Nanobody variants against a putative Fis-like DNA-binding protein

The target is a putative Fis-like DNA-binding protein: MNSTDLPACINAKLEHYFSQLKGEKATGVHKMVMNEGESITLKFVLDKVGQNQSEAARILGMNRGTLKKKIELYKL

The starting nanobody, numbered sequentially along its chain like the target: AVQLQASGGGFVQPGGSLRLSCAASGFRSDLYTMNWFRQAPGKEREFVSEIGAFTDTTYYADSVKGRFTISRDNSKNTVYLQMNSLRAEDTATYYCAKGRPGSQPGGEIDYWGQGTQVTVSS

Co-folded model of the target and the binder:
């Protein structure tokens, strides 16, 4: 797999998801994708700035209070 | 029928290690967040670790970071918790859990396993 082709990776993961349900109802896909993507992004930026939340919030374009809540939510 | 079978608990001295296993049946575990929780006598059930459905991103409670590692073997439909540097405070019943589709780390749980006892004492 070409690890630098983000659309292809997302599509492959979604195709795997739908192909493996085997009678289960598909649900929660939007949150599944968006929460994991957000968690990865926040973790990367926080690591980049040495856990400086004010700097991370600025880089992310996110309110500092919102970032603090999401760090707690995602156990970052 | 959905089932989660946790195993691998036991007695261990402080500083020791254990590896818990959670065999899933009735669903594919790599489509869901999979979780470990624990409950000591007289305490509330608390989050330990989670592995994500989409990217296999891992999450840990502060009390276990650097000591515990969650992993998944999709060929065996099994989730593991490697517990190193165990302490008396880690003594608890450990529960494997299937996360509700779309929930956040440590969020709503669809199914709970039976649990396996971990006892850390000298």
């Amino acid at each position: 797999m070409n690890s630098t082709d983000l659309p292809a990776c997302i599509n492959a993961k979604l195709e795997h998801y739908f192909s493996q349900l085997k009678g289960e109802k598909a649900t929660g896909v939007h949150k599944m994708v968006m929460n994991e993507g957000e968690s990865i992004t926040l973790k990367f930026v926080l690591d980049k700035v040495g856990q400086n939340q004010s700097e991370a919030a600025r880089i992310l374009g996110m309110n500092r209070g919102t970032l603090k809540k999401k760090i707690e939510l995602y156990k970052l | 029928a959905v089932q989660l079978q946790a195993s691998g608990g036991g007695f261990v001295q402080p500083g020791g290690s254990l590896r818990l296993s959670c065999a899933a049946s009735g669903f594919r575990s790599d489509l869901y967040t999979m979780n470990w929780f624990r409950q000591a006598p007289g305490k509330e059930r608390e989050f330990v670790s989670e592995i994500g459905a989409f990217t296999d991103t891992t999450y840990y409670a502060d009390s276990v970071k650097g000591r515990f590692t969650i992993s998944r073997d999709n060929s065996k439909n099994t989730v593991y918790l490697q517990m190193n540097s165990l302490r008396a405070e880690d003594t608890a019943t450990y529960y494997c859990a299937k996360g509700r589709p779309g929930s956040q780390p440590g969020g709503e749980i669809d199914y709970w396993g039976q649990g396996t006892q971990v006892t850390v004492s000298s």

All structures and binding effects described here are predicted by computation, and none has been measured.

The first design carries the swap Q104L in the binder's CDR3, where Gln104 rests against target Leu73. Predicted affinity rises, and this design becomes the running best. Leu104 keeps the contact with Leu73 and also reaches target Tyr74, so a nonpolar side chain probably suits this hydrophobic pair better than a polar amide does.

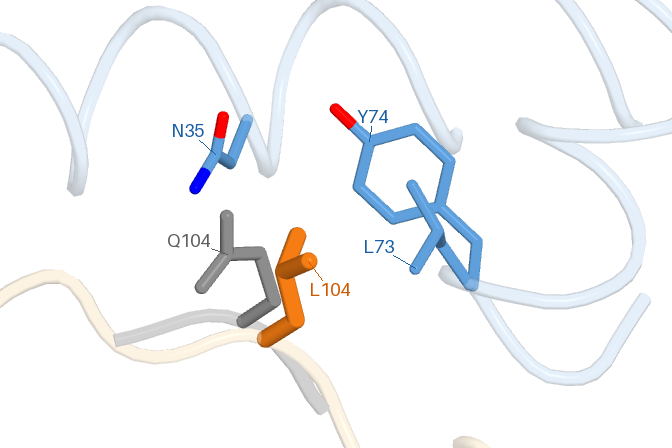
Q104L beside target Asn35, Leu73 and Tyr74, with the old side chain in gray, the new one in orange and target residues in blue. Throughout, dashed lines are the polar contacts of just the one model drawn; only those that persist from model to model count as bonds in the text.

L31G removes a CDR1 side chain that lies against target Tyr17, Gln20 and Leu21. Relative to the running best, predicted affinity falls. Gly31 only grazes Tyr17 and Gln20, and binder Ala53 loses its contact with target Met32. The likely cost is the loss of nonpolar surface that leucine buries, perhaps together with a looser loop.

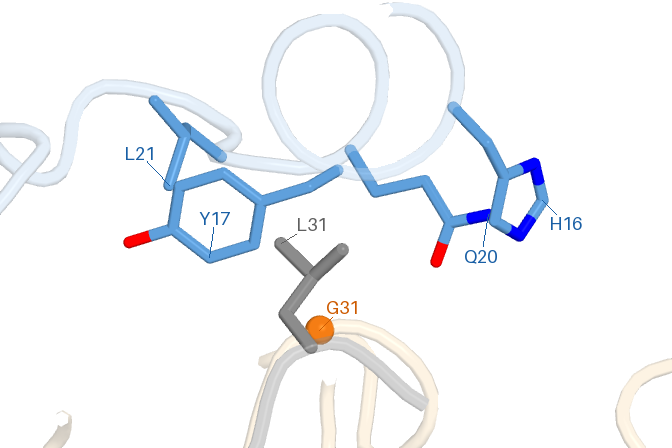
L31G with target His16, Tyr17, Gln20 and Leu21.

In CDR3, L104G replaces the leucine that touches target Leu73 and Tyr74. Predicted affinity falls. Gly104 retains only a marginal contact with Leu73, while binder Thr55 gains packing against target Glu36. This suggests that position 104 needs enough side chain to cover the hydrophobic pair.

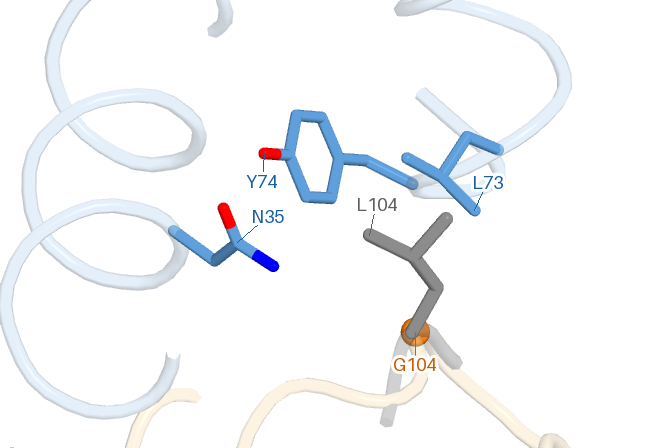
L104G with target Asn35, Leu73 and Tyr74.

G102D/S103E puts two acidic residues into CDR3. The backbone of Gly102 hydrogen-bonds to target Asn35, whereas Ser103 has no lasting partner on the target. The pair lowers predicted affinity. Asp102 lies against target Gly28 and Lys31 without the Asn35 bond, and Glu103 remains unengaged. Losing that bond may matter, although the two swaps are not separated here.

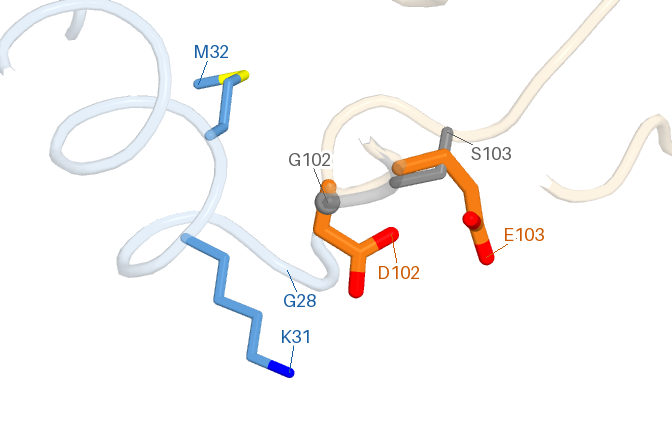
G102D/S103E near target Gly28, Lys31 and Met32.

The swap A53R alters CDR2, where Ala53 touches target Met32 and makes a backbone hydrogen bond to target Glu36. Predicted affinity falls sharply. The complex cannot be modelled with confidence, so no contacts can be assigned to Arg53. Arginine may be too long for the space alanine occupies, even with an acidic residue nearby.

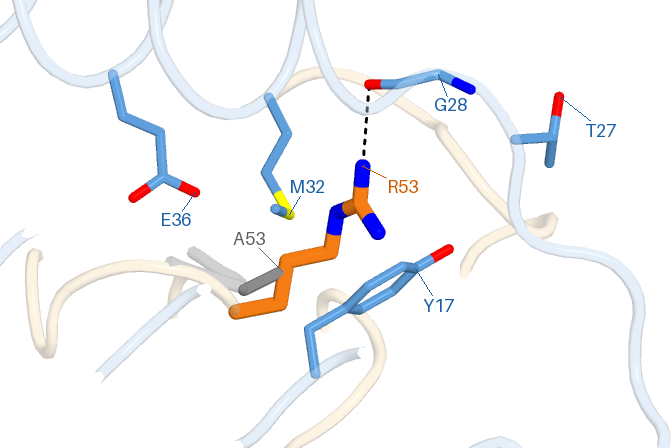
A53R with target Tyr17, Thr27, Gly28, Met32 and Glu36.

D30Y exchanges a CDR1 aspartate that hydrogen-bonds to target His16. Here predicted affinity falls. Tyr30 leans on target Gln20 instead, binder Arg28 gains a contact with target Lys22, and binder Ala53 parts from target Met32. The bulky ring may shift the loop unfavorably, but these contacts do not single out a cause.

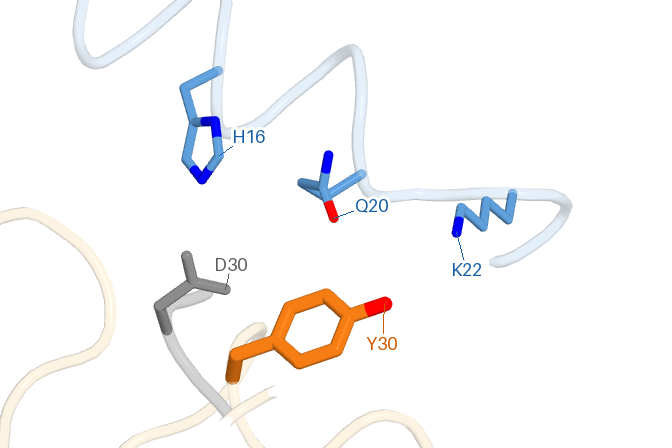
D30Y near target His16, Gln20 and Lys22.

With L31K, a positive charge replaces the binder leucine that sits against target Tyr17, Gln20 and Leu21. The result is a large fall in predicted affinity. Lys31 still touches all three, and it adds a hydrogen bond to the Leu21 backbone and a salt bridge to target Glu24. The contacts alone do not explain the loss. One possibility is that stripping water from the charged amine costs more than the new bonds return.

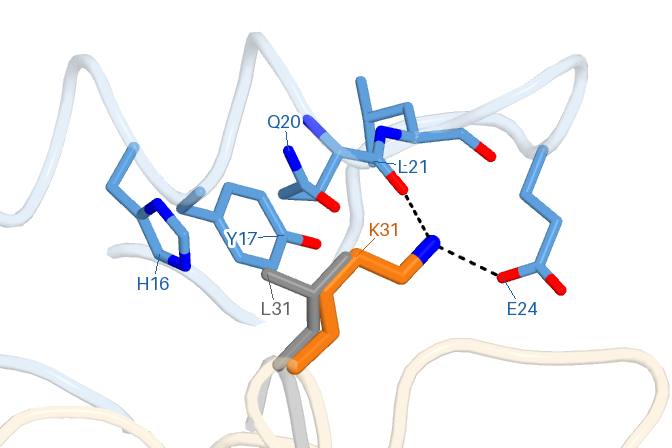
L31K with target His16, Tyr17, Gln20, Leu21 and Glu24.

L31H places an imidazole ring at the same position, where leucine meets target Tyr17, Gln20 and Leu21. Predicted affinity falls steeply, and no reliable binding geometry emerges. A flat, polar ring is probably a poor substitute for an aliphatic side chain on this patch.

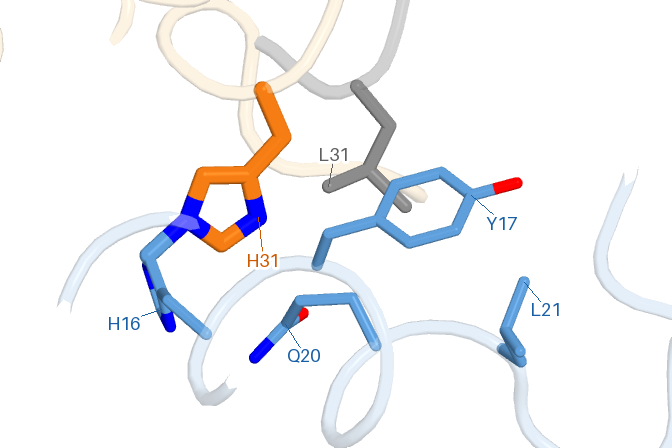
L31H beside target His16, Tyr17, Gln20 and Leu21.

P105L/G106R changes adjacent CDR3 residues: Pro105 rests on target Tyr74 and Lys75, and Gly106 just brushes Lys75. Predicted affinity falls far below that of the running best, and the binder's placement becomes uncertain. Proline and glycine both have unusual backbone preferences, so the loop may lose its shape, though neither swap can be blamed individually.

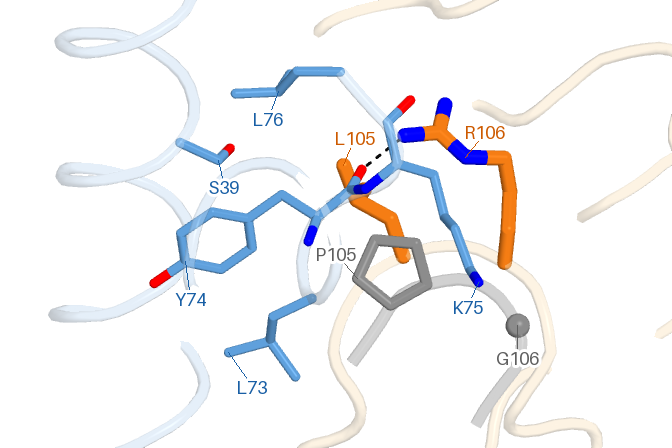
P105L/G106R with target Ser39, Leu73, Tyr74, Lys75 and Leu76.

The swap P101H replaces a CDR3 proline in contact with target Thr27. Predicted affinity falls. His101 touches target Tyr17 and Gly28 and hydrogen-bonds to the Thr27 backbone, which offers no evident reason for the decline. The restraint that proline places on the loop may be worth more than these new interactions.

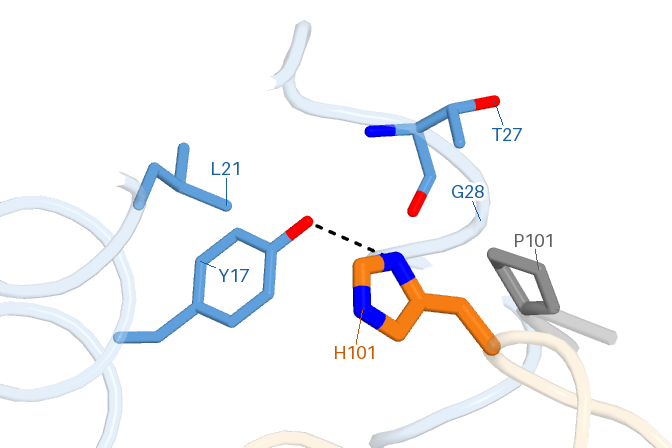
P101H among target Tyr17, Leu21, Thr27 and Gly28.

L104Y introduces an aromatic ring where the binder's leucine covers target Leu73 and Tyr74. Predicted affinity is essentially unchanged, and the running best keeps leucine. Tyr104 contacts the same two residues. Taken with the glutamine and glycine designs, this suggests that the site favors a substantial hydrophobic surface and is tolerant about its shape.

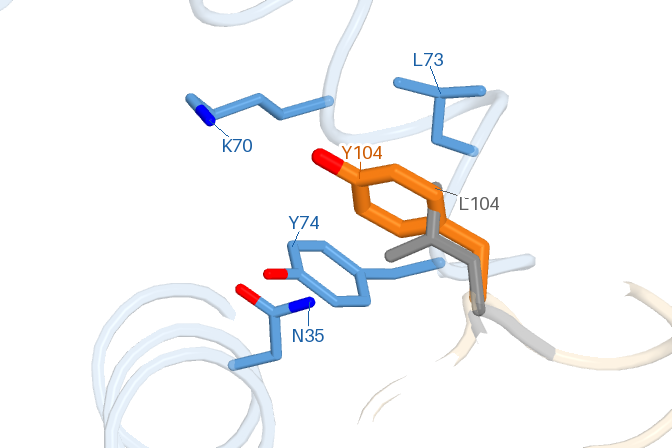
L104Y with target Asn35, Lys70, Leu73 and Tyr74.

In CDR2, Y59N shortens a side chain that both hydrogen-bonds to target Ser39 and presses against it. A fall in predicted affinity follows. Asn59 bonds to target Lys43 and leaves Ser39 behind. The new polar contact apparently does not replace tyrosine's combination of reach, ring surface and hydroxyl group.

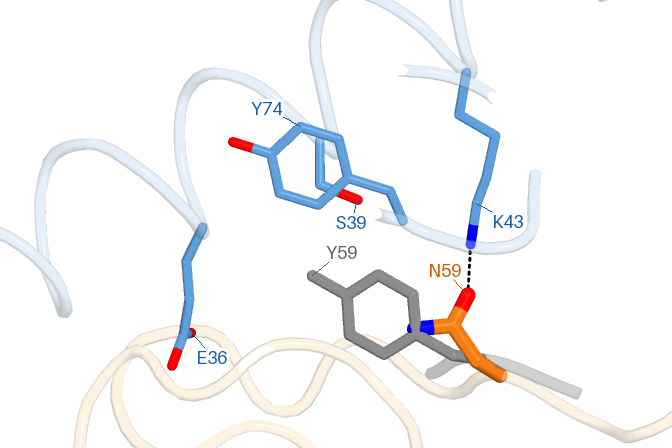
Y59N near target Glu36, Ser39, Lys43 and Tyr74.

P105E substitutes an acid for the CDR3 proline that lies on target Tyr74 and Lys75. Predicted affinity falls by a wide margin, and the model is too uncertain to give contacts for Glu105. Although glutamate could in principle pair with Lys75, proline's compact nonpolar ring and fixed backbone seem more important, in keeping with P105L/G106R.

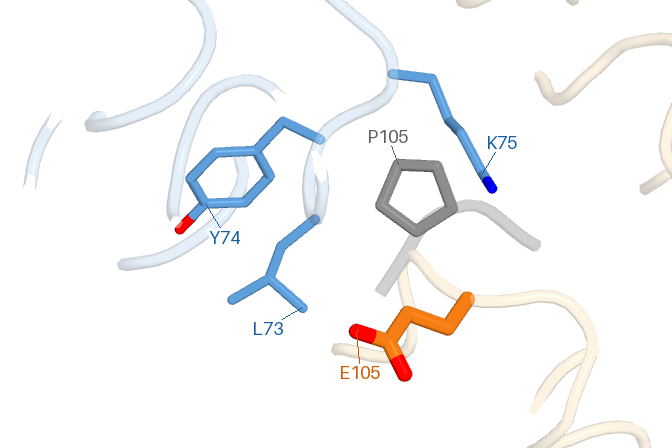
P105E laid onto the earlier design's pose, with target Leu73, Tyr74 and Lys75.

D30H/T55K spans two loops. Binder Asp30 hydrogen-bonds to target His16, while binder Thr55 bonds to target Glu36 through both backbone and side chain and touches target Ile40. Predicted affinity falls sharply, leaving no dependable picture of the complex. A lysine near target Lys13 and the nonpolar Ile40 could be unfavorable, but its effect cannot be separated from that of the histidine.

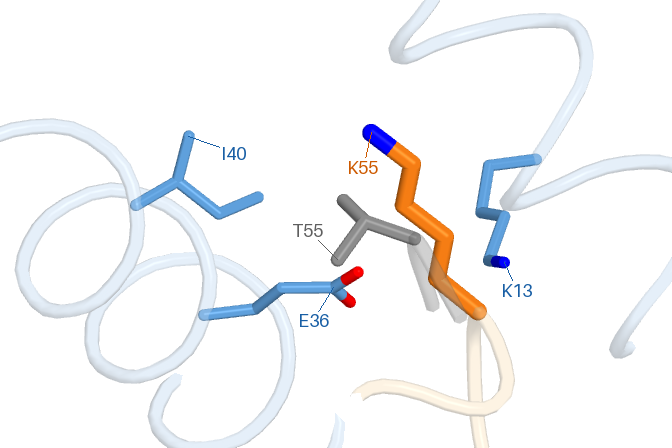
T55K with target Lys13, Glu36 and Ile40.

G102M adds a long side chain to the CDR3 glycine whose backbone bonds to target Asn35. The fall in predicted affinity is large, and the binder has no well-defined placement. Since the design containing Asp102 also loses ground, the loop probably needs either the close approach or the backbone angles that glycine allows.

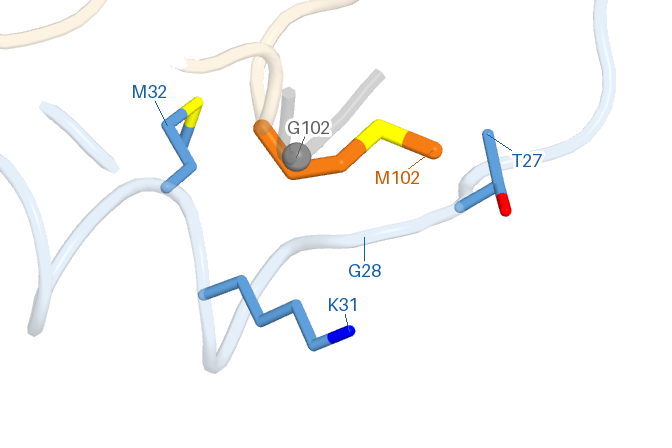
G102M near target Thr27, Gly28, Lys31 and Met32.

L31D sets a short acidic side chain where the binder's leucine contacts target Tyr17, Gln20 and Leu21. Predicted affinity falls heavily, with no trustworthy arrangement of the two chains. Lysine, histidine and aspartate all cost more than glycine here, which suggests that a polar group on this patch is more damaging than an empty space.

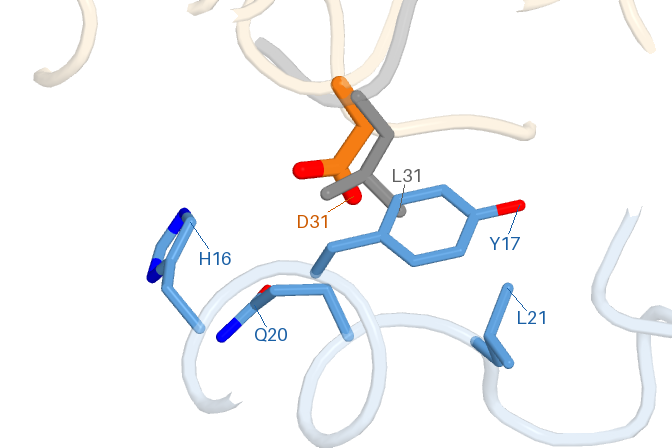
L31D with target His16, Tyr17, Gln20 and Leu21.

The swap T33N changes a CDR1 threonine that makes no persistent contact with the target. Predicted affinity rises sharply, and T33N joins Q104L in the running best. Asn33 makes only glancing contact with target Glu36, too little to account for the gain. An indirect effect on the neighboring loops is possible but unproven.

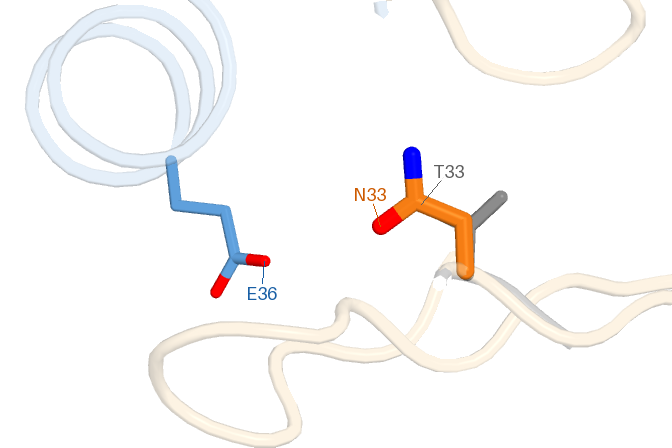
T33N beside target Glu36.

On that background, D30G/T55F removes the binder aspartate bonded to target His16 and replaces the threonine that bonds to target Glu36 and touches Ile40. Predicted affinity rises, and both swaps are kept. Gly30 has no stable target contact, while Phe55 lies against target Lys13, Val33 and Glu36 and retains the backbone bond to Glu36. Binder Arg28 gains packing and a hydrogen bond with target Gln20. Binder Phe54 picks up target Tyr17 but gives up its Ile10 contact and its backbone bond to Lys13, and binder Ala53 loses target Met32. Burial of the new ring plausibly helps, as may a rearranged CDR1, but neither swap is tested alone.

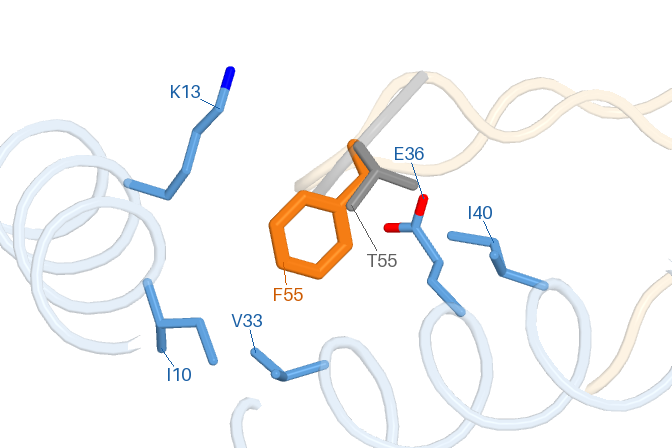
T55F with target Ile10, Lys13, Val33, Glu36 and Ile40.

The best design overall carries D30G/T33N/T55F/Q104L, and it has a confidently modelled interface and a predicted affinity far above that of the start: AVQLQASGGGFVQPGGSLRLSCAASGFRSGLYNMNWFRQAPGKEREFVSEIGAFFDTTYYADSVKGRFTISRDNSKNTVYLQMNSLRAEDTATYYCAKGRPGSLPGGEIDYWGQGTQVTVSS

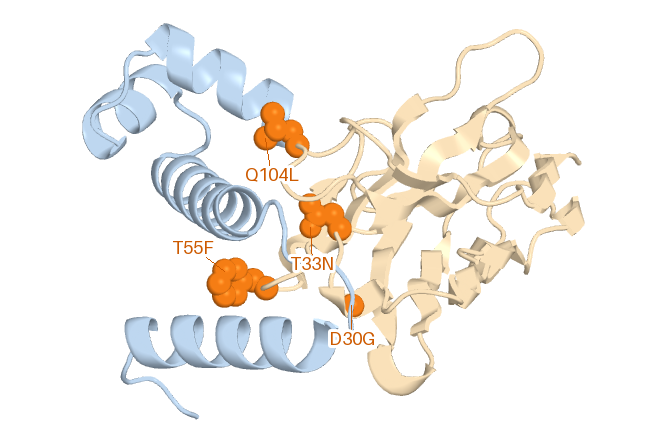
The whole final complex, with the target in pale blue, the binder in pale orange and side chains that differ from the start as orange spheres.

For this target, the predictions favor a binder that covers several nonpolar patches around a polar anchor. Binder position 31 does best with leucine against target Tyr17, Gln20 and Leu21, and position 104 with leucine or tyrosine against target Leu73 and Tyr74. In CDR2, Phe54 and Phe55 together cover target Lys13, Leu14, Tyr17, Met32 and Val33, although Phe54 is never varied and Phe55 is assessed only alongside Gly30. The anchor is target Glu36, which hydrogen-bonds to the binder backbone from Ala53 through Thr57. The predictions also favor Asn33 near that glutamate, for reasons the contacts leave open, Tyr59 against target Ser39, and a CDR3 that retains Pro101, Gly102 and Pro105.

They disfavor polar or charged residues at binder position 31, trimming the side chains at 31, 59 or 104, long side chains in place of Ala53 or Gly102, and replacing either CDR3 proline. Added hydrogen bonds or salt bridges need not raise predicted affinity when they come at the expense of a well-fitted nonpolar residue.